The target is a GRAM domain-containing protein from Eubacteriales.

Target sequence: MKKNLFIVSFCYHGLLGGDIIADDNAITYKTGKLTIPANLRNLEMKYTDIAGITEDRALFLPAVTIHMRSGESYKFVVFFARKRFCELLRSHGVM

Starting nanobody, numbered sequentially along the chain: DVQLQASGGGSVQAGGSLRLSCVASQNIASDDALGWYRQVPGSQRERVALIDEDSSLYAGSVEGRFTISRDNAKNSIYLQMNNLKPEDSAVYYCRAAGEGDYWGQGTQVTVSS

Computed backbone of the complex, before any changes:
């Protein structure tokens, strides 16, 4: 079975708990938090729209920044399986 | 599909302890993320504790009082809850996340002052 779900926190004026779900076309950040704009509560990032990723840290926590071709960047703390998350992105052509 | 069966909830007085259990119907992959969440009526479900094969993480409000553990031979995860407070009262849900997202049915914890 392929690993499709990653427990994350979105770095958006703090850490906002949620999940990233990966399918054949995109990763999608989903949260039930109502204190964040509606467009960010279900944030789809198609692999073809991703320019690249950066592995870094958010205050000692493992993080991945997703750089969109449009110029936006989204930073996520990936609590577990960061290596597998990055490998999944690379398998879809994201460098 | 994996089915998760949560148990161990109940009523206790403040300062008491409870041990929650969650049994999976199938083997849980060693690298799956497992967790306990809780929900008070009218609020969003909150992350309490997470565990994978190597490490565990806790919400600040439960740090030092709660311990998550797993027993892969029994397909089970546990939450040991010590020094319980009234604000810990909630329905507690176990979760297994990886190539699927599975939730237990919940078990009620009620802590009276």
């Amino acid at each position: 079975m392929k690993k499709n779900l990653f427990i994350v926190s979105f770095c958006y004026h703090g850490l906002l708990g949620g999940d990233i779900i990966a399918d054949d076309n995109a990763i999608t950040y989903k949260t039930g938090k109502l204190t964040i704009p509606a467009n960010l509560r279900n944030l789809e990032m198609k692999y073809t729209d991703i320019a690249g990723i950066t592995e870094d840290r958010a205050l000692f926590l493992p993080a991945v920044t997703i750089h969109m071709r449009s110029g936006e960047s989204y930073k996520f703390v990936v609590f577990f399986a960061r290596k597998r998350f990055c490998e999944l992105l690379r398998s879809h052509g994201v460098m | 599909d994996v089915q998760l069966q949560a148990s161990g909830g109940g009523s206790v007085q403040a300062g008491g302890s409870l041990r929650l259990s969650c049994v999976a119907s199938q083997n849980i992959a060693s690298d799956d993320a497992l967790g306990w969440y809780r929900q008070v009526p009218g609020s969003q479900r909150e992350r309490v504790a997470l565990i994978d094969e190597d490490s565990s993480l806790y919400a600040g409000s439960v740090e030092g009082r709660f311990t998550i553990s797993r027993d892969n031979a029994k397909n089970s995860i546990y939450l040991q809850m010590n020094n319980l407070k009234p604000e810990d009262s909630a329905v507690y849900y176990c979760r297994a996340a990886g190539e699927g997202d599975y939730w237990g049915q919940g078990t009620q914890v009620t802590v009276s002052s």

Every structure and binding outcome here comes from prediction, and none has been measured.

Round 1 makes two replacements in the binder's CDR1, p.Ala33Val and p.Leu34Met. Ala33 rests against target Ile7 and Phe80, while Leu34 has no lasting contact with the target. With both in place, predicted binding rises sharply, and this design becomes the parent, the best so far and the base for further replacements. Val33 touches the same two residues, Met34 stays out of the interface, and binder Arg95 now meets target Ile7. Valine probably fills the hydrophobic space more fully, although this round cannot divide the credit between the two replacements.

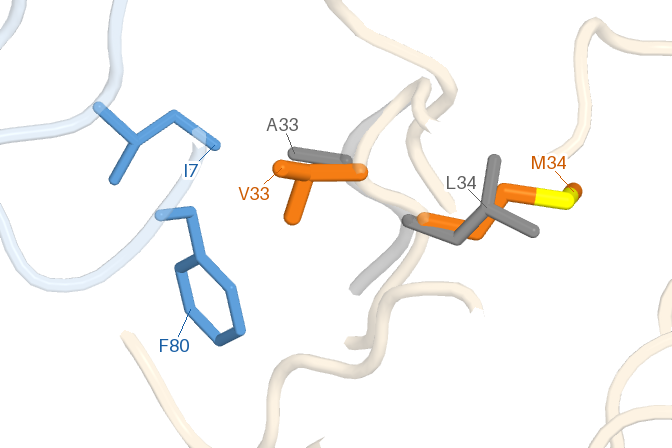
Replacements p.Ala33Val and p.Leu34Met, with old side chains in gray, new ones in orange, and target Ile7 and Phe80 in blue. Throughout, dashed lines are the polar contacts of just the one model drawn; the discussion ignores those that don't recur across predictions.

Round 2 tries p.Asp31Phe in CDR1. Asp31, paired with target Arg84 in the starting design, forms a salt bridge with target Lys3 in the parent. The replacement appears highly beneficial to predicted binding and joins the parent. Phe31 itself finds no stable partner, but binder Asp32 now lies against target Ala81 and Arg84, and binder Gly100 gains a backbone-to-backbone hydrogen bond with target Lys3. The benefit therefore seems indirect, perhaps coming from the way the loops settle.

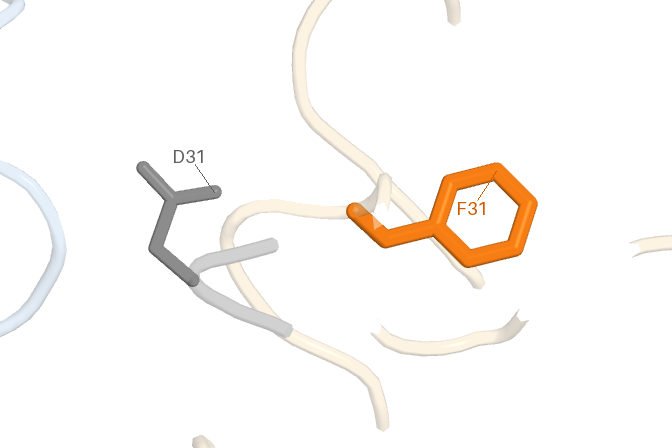
Replacement p.Asp31Phe, with the old binder laid onto the new pose and no target residue near enough to draw.

Round 3 lengthens a CDR1 side chain with p.Asp32Glu. Asp32 touches target Ala81 and Arg84 and forms a salt bridge with the latter. Against the target, the replacement makes for a much worse predicted binder. Glu32 keeps all these contacts, but the backbone bond from binder Gly100 to target Lys3 disappears. Accommodating the extra methylene may strain the fit elsewhere, even with the charge conserved.

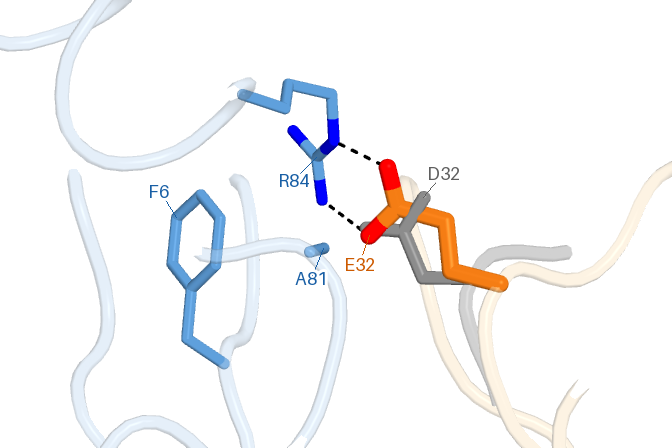
Replacement p.Asp32Glu beside target Phe6, Ala81 and Arg84.

Round 4 moves to CDR2 with p.Asp52Phe, where the aspartate sits against target Phe80. For modelled binding to the target, this is very harmful. Phe52 reaches target Leu61 and Phe79 instead, and the pose shifts. Binder Arg47 and Leu50 pick up target Gly17 and Phe79 respectively, while binder Asp32 trades target Ala81 and Arg84, salt bridge included, for Phe80. The large ring seems to draw the binder out of a more favorable position.

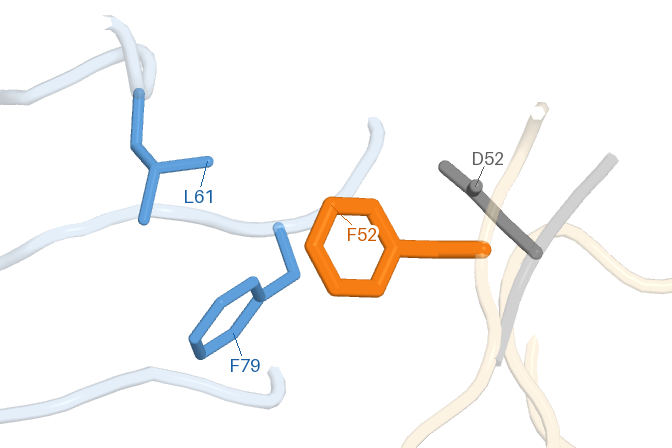
Replacement p.Asp52Phe with target Leu61 and Phe79, the old binder laid onto the new pose.

Round 5 combines p.Leu50Ile in CDR2 with p.Asp101Phe in CDR3. Leu50 contacts target Ile7 and Phe80, and Asp101 lies on target Leu5, near the like charge of target Asp19. With both in place, predicted binding falls. Ile50 exchanges Ile7 for target Phe79, and Phe101 spreads over target Lys3, Asn4, Leu5 and Ile21. Other contacts also form, but binder Arg47 loses its hydrogen bond to target Ser9 and binder Arg95 leaves Ile7. These losses along the target's strand may outweigh the relief of charge repulsion, though neither replacement can be blamed alone.

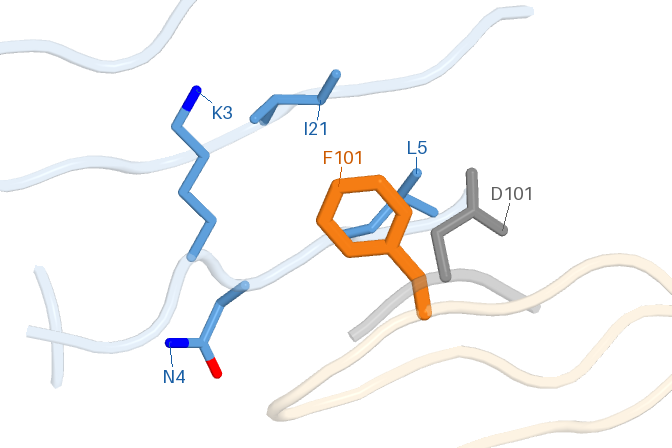
Replacement p.Asp101Phe among target Lys3, Asn4, Leu5 and Ile21.

Round 6 tests p.Asp54Glu at a CDR2 position with no regular target contact. The replacement appears inconsequential for predicted binding, and the parent is kept. Glu54 finds no partner either, which probably explains why the added length matters so little.

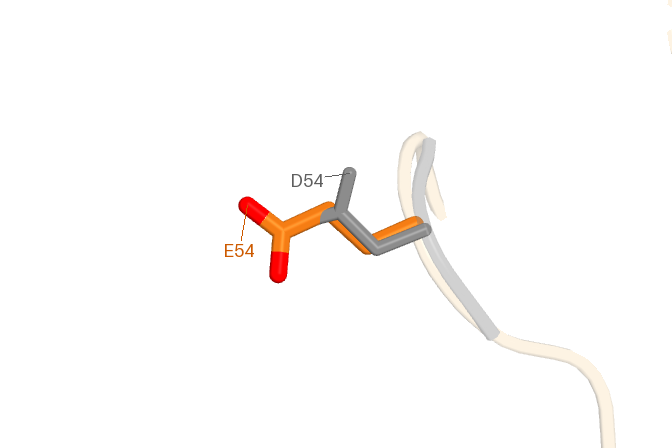
Replacement p.Asp54Glu, with no target residue near enough to draw.

Round 7 pairs p.Val33Leu in CDR1 with p.Asp52Thr in CDR2. Both old residues touch target Phe80, and Val33 also touches target Ile7. Against the target, the pair makes for a far worse predicted binder. The variant cannot be placed reliably, so its contacts are unknown. Disturbed packing around Phe80 is plausible, and either replacement could cause it.

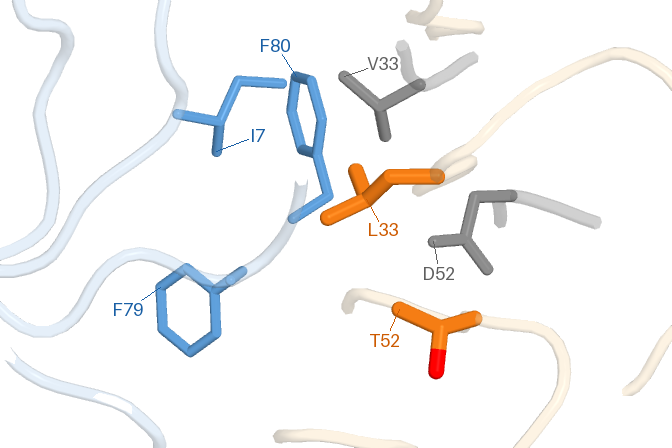
Replacements p.Val33Leu and p.Asp52Thr near target Ile7, Phe79 and Phe80.

Round 8 swaps neighboring CDR2 acids through p.Glu53Asp and p.Asp54Glu. Neither old residue consistently reaches the target. For computed binding, the swap is essentially inconsequential, and it is not carried forward. The new residues also stay clear of the interface and preserve the loop's charge, so the target presumably meets much the same surface.

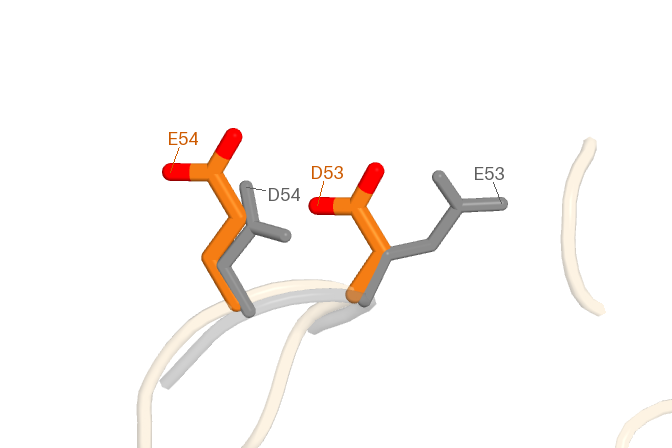
Replacements p.Glu53Asp and p.Asp54Glu, with no target residue close enough to show.

Round 9 introduces p.Gly98Thr in CDR3, where the glycine backbone hydrogen-bonds to the backbone of target Leu5. With threonine in place, predicted binding falls steeply. No trustworthy arrangement of the complex emerges. Pairing of backbones needs a close approach and suitable geometry, and a branched side chain may hinder both.

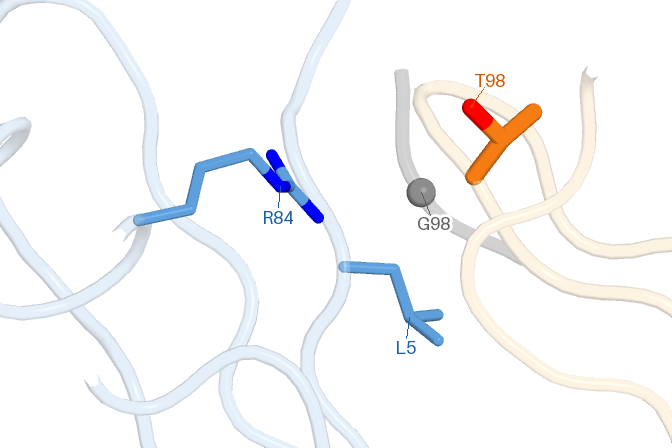
Replacement p.Gly98Thr with target Leu5 and Arg84.

Round 10 applies p.Asp32Ala to the CDR1 residue that rests on target Ala81 and pairs with target Arg84. The replacement appears strongly detrimental to modelled binding. Ala32 only grazes target Phe80, Ala81 and Arg84. The likely trouble is that a methyl group gives up both the salt bridge and the packing and supplies nothing in their place.

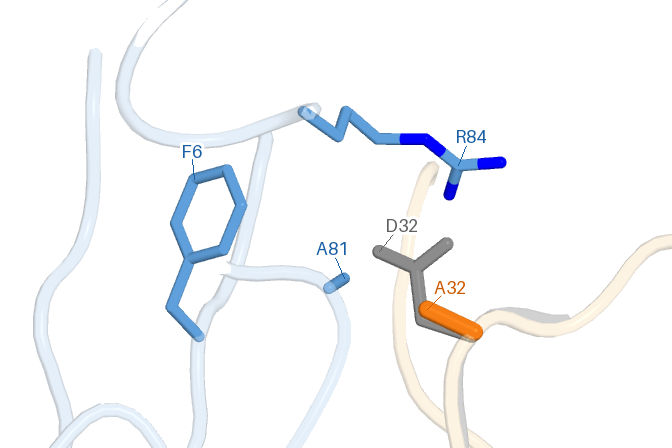
Replacement p.Asp32Ala beside target Phe6, Ala81 and Arg84.

Round 11 takes p.Val33Leu alone, at the CDR1 contact with target Ile7 and Phe80. Against the target, it makes for a much worse predicted binder. The binder's placement is again uncertain. Leucine is thus enough to do the damage without any change at binder position 52, which suggests that the space suits valine but is too tight for a longer side chain.

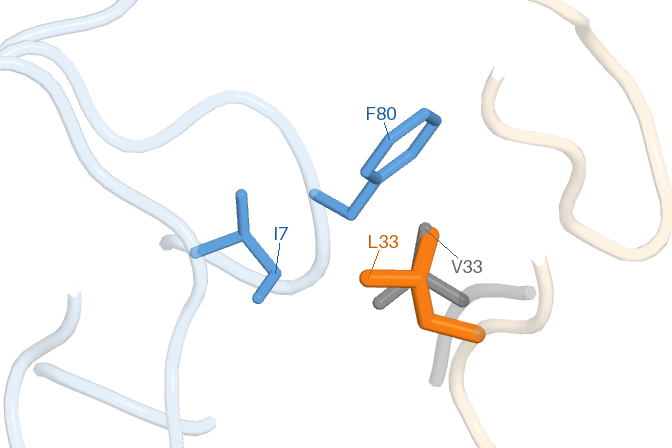
Replacement p.Val33Leu with target Ile7 and Phe80.

Round 12 joins the CDR1 reversion p.Val33Ala to p.Ser55Asn in CDR2. Val33 sits against target Ile7 and Phe80, and Ser55 against target Phe79. For predicted binding to the target, the pair is harmful. Ala33 retains only Phe80, which Asn55 merely brushes. Binder Arg95 also loses Ile7, and binder Asp32 its packing against target Arg84. This mirrors round 1 and fits the idea that valine supports the contacts around Ile7, but the asparagine may share the cost.

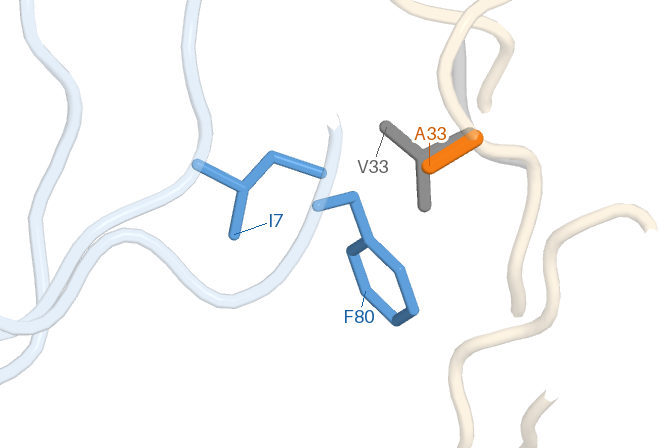
Replacement p.Val33Ala with target Ile7 and Phe80.

Round 13 puts p.Gly98Ser at the CDR3 backbone link to target Leu5. With serine in place, computed binding falls a long way. Ser98 makes a backbone hydrogen bond to target Arg84 instead. Binder Asp32 stops packing against that arginine, and binder Gly100 loses its bond to target Lys3. Since serine and threonine both fare badly, the loop probably needs the compactness or conformational freedom of glycine.

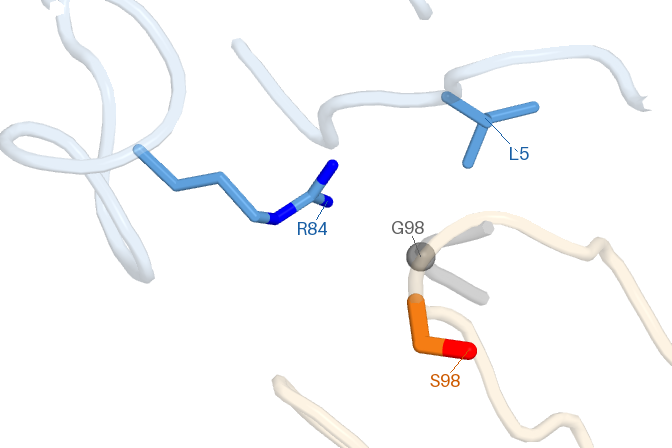
Replacement p.Gly98Ser with target Leu5 and Arg84.

Round 14 tests p.Leu57Tyr in CDR2, where leucine touches both target Phe79 and Phe80. The replacement appears detrimental to predicted binding. Tyr57 holds only Phe79, although binder Arg47 and Leu50 now also reach that ring and binder Ser55 reaches Phe80. A branched aliphatic side chain may fit against the two rings better than a flat, longer tyrosine.

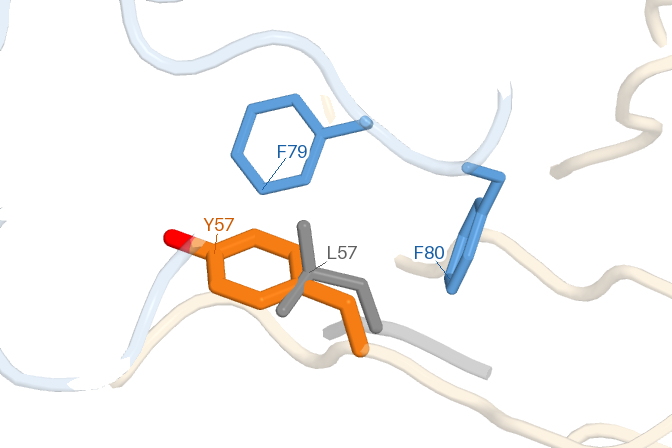
Replacement p.Leu57Tyr next to target Phe79 and Phe80.

Round 15 makes p.Asp101Pro in CDR3, replacing the acid that lies on target Leu5 near target Asp19. Against the target, this makes for a far worse modelled binder. Pro101 still touches Leu5, but binder Arg47 loses its hydrogen bond to the backbone of target Gly18, and binder Arg95 comes off target Ile7. In CDR1, Phe31 meets target Met1, and Asp32 leaves target Ala81 and pairs with target Lys3. Proline's constrained backbone may reshape CDR3 and unsettle the wider interface.

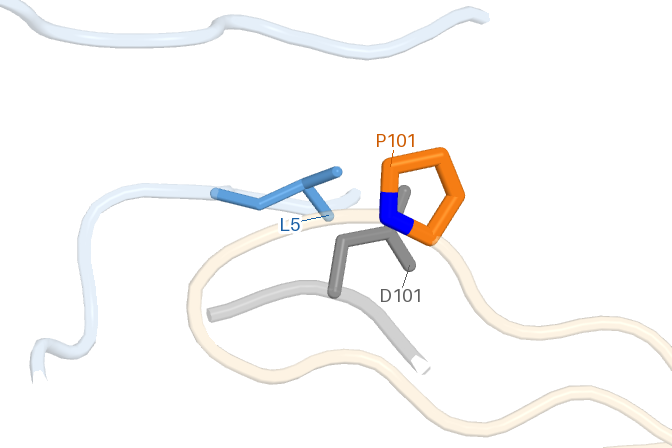
Replacement p.Asp101Pro beside target Leu5.

Round 16 combines p.Asp32Glu in CDR1 with p.Glu99Asp in CDR3. Asp32 engages target Ala81 and Arg84, while Glu99 only skims target Lys2, Lys3, Asn4 and Arg84. For predicted binding, the combination is very harmful. Glu32 keeps the salt bridge but loses Ala81, and Asp99 remains peripheral. Binder Arg47, Arg95 and Gly100 lose their links to target Ser9, Ile7 and Lys3 respectively. Given round 3, Glu32 could account for the decline by itself.

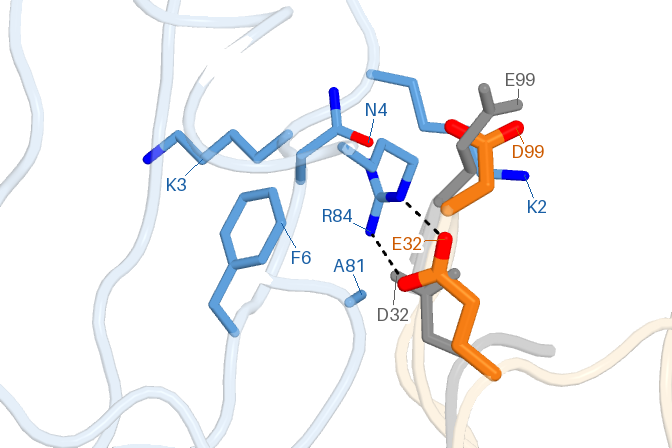
Replacements p.Asp32Glu and p.Glu99Asp with target Lys2, Lys3, Asn4, Phe6, Ala81 and Arg84.

Round 17 tries p.Asp32Tyr, again replacing the CDR1 partner of target Ala81 and Arg84. With tyrosine in place, predicted binding stays about level, and the parent keeps aspartate. Tyr32 has no salt bridge, but it lies against target Asn4, Phe6, Ala81 and Arg84 and hydrogen-bonds to Asn4. The broader contact apparently compensates for the missing charge.

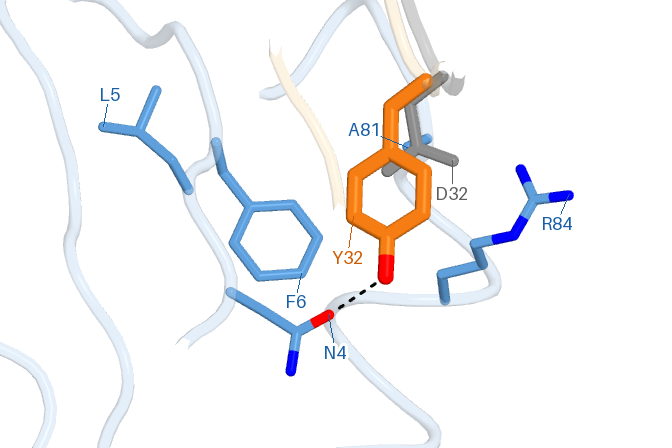
Replacement p.Asp32Tyr among target Asn4, Leu5, Phe6, Ala81 and Arg84.

Round 18 brings p.Arg95His and p.Gly100Trp into CDR3. Arg95 touches target Ile7 and forms a salt bridge with target Asp19, while Gly100 pairs with the backbone of target Lys3. Together the replacements appear severely detrimental to computed binding. The prediction gives no dependable binding position. Histidine lacks arginine's reach and reliable charge, and tryptophan could crowd the backbone pairing, but their effects cannot be separated.

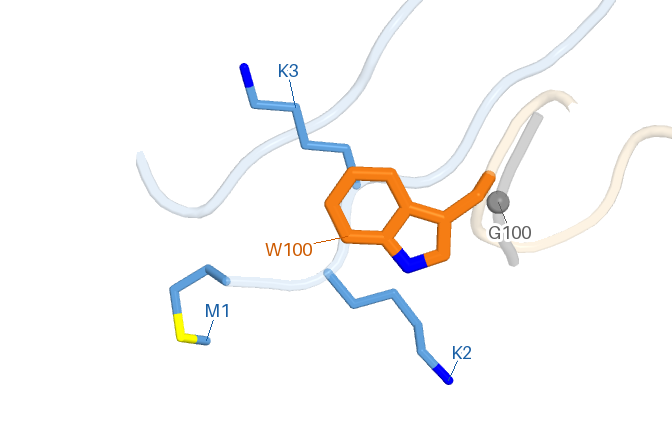
Replacement p.Gly100Trp with target Met1, Lys2 and Lys3, the variant laid onto the parent's pose.

Round 19 places p.Ala29Leu in CDR1, where alanine makes no persistent target contact. Against the target, it makes for an essentially unchanged predicted binder and is not adopted. Leu29 also stays off the interface, so its added hydrophobic surface probably goes unused.

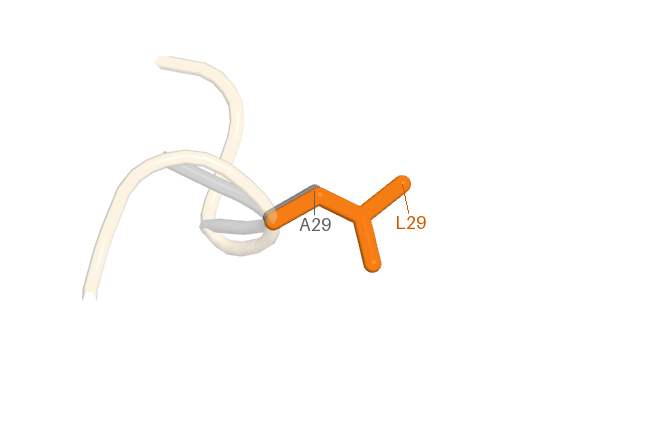
Replacement p.Ala29Leu, with no target residue near enough to draw.

The best design overall is the parent from round 2. It carries p.Asp31Phe, p.Ala33Val and p.Leu34Met, has a confidently modelled interface, and is predicted to bind far better than the starting nanobody.

Final sequence: DVQLQASGGGSVQAGGSLRLSCVASQNIASFDVMGWYRQVPGSQRERVALIDEDSSLYAGSVEGRFTISRDNAKNSIYLQMNNLKPEDSAVYYCRAAGEGDYWGQGTQVTVSS

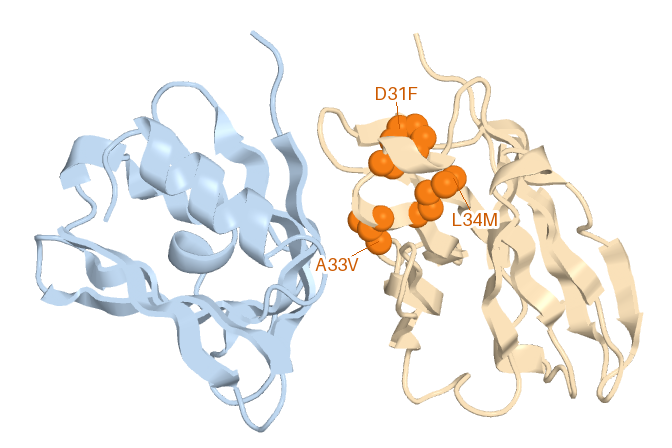
The whole final complex, with the target in pale blue, the binder in pale orange and the side chains that differ from the start as orange spheres.

The predictions favor a binder that covers target Ile7, Phe79 and Phe80 with modestly sized aliphatic side chains: valine at binder position 33 and leucines at 50 and 57, flanked by the small Asp52 and Ser55. Along target Lys3 to Leu5, they favor backbone pairing through CDR3 Gly98 and Gly100, with binder Ala97 against target Leu5 and Ile7. Long, positively charged side chains supply polar anchors, with binder Arg95 pairing with target Asp19 and framework Arg47 bonding to target Ser9 and the backbones of target Val8 and Gly18. Framework Gln44 adds contacts with target Gly32 and Lys33, although binder positions 44, 47 and 97 are untested.

Facing target Ala81 and Arg84, the predictions favor aspartate at binder position 32 or, about equally, tyrosine. Next to it, they prefer Phe31 to aspartate even without a direct contact. The replacements tried at binder positions 29, 53 and 54 make little difference.

The predictions argue against leucine at binder position 33, glutamate or alanine at 32, aromatic bulk at 52 or 57, serine or threonine at 98, and proline at 101. Neither design that removes the like charge of binder Asp101 improves on the parent. A new contact or a relieved repulsion seems to be worth little here if it costs the existing fit along the target's strands.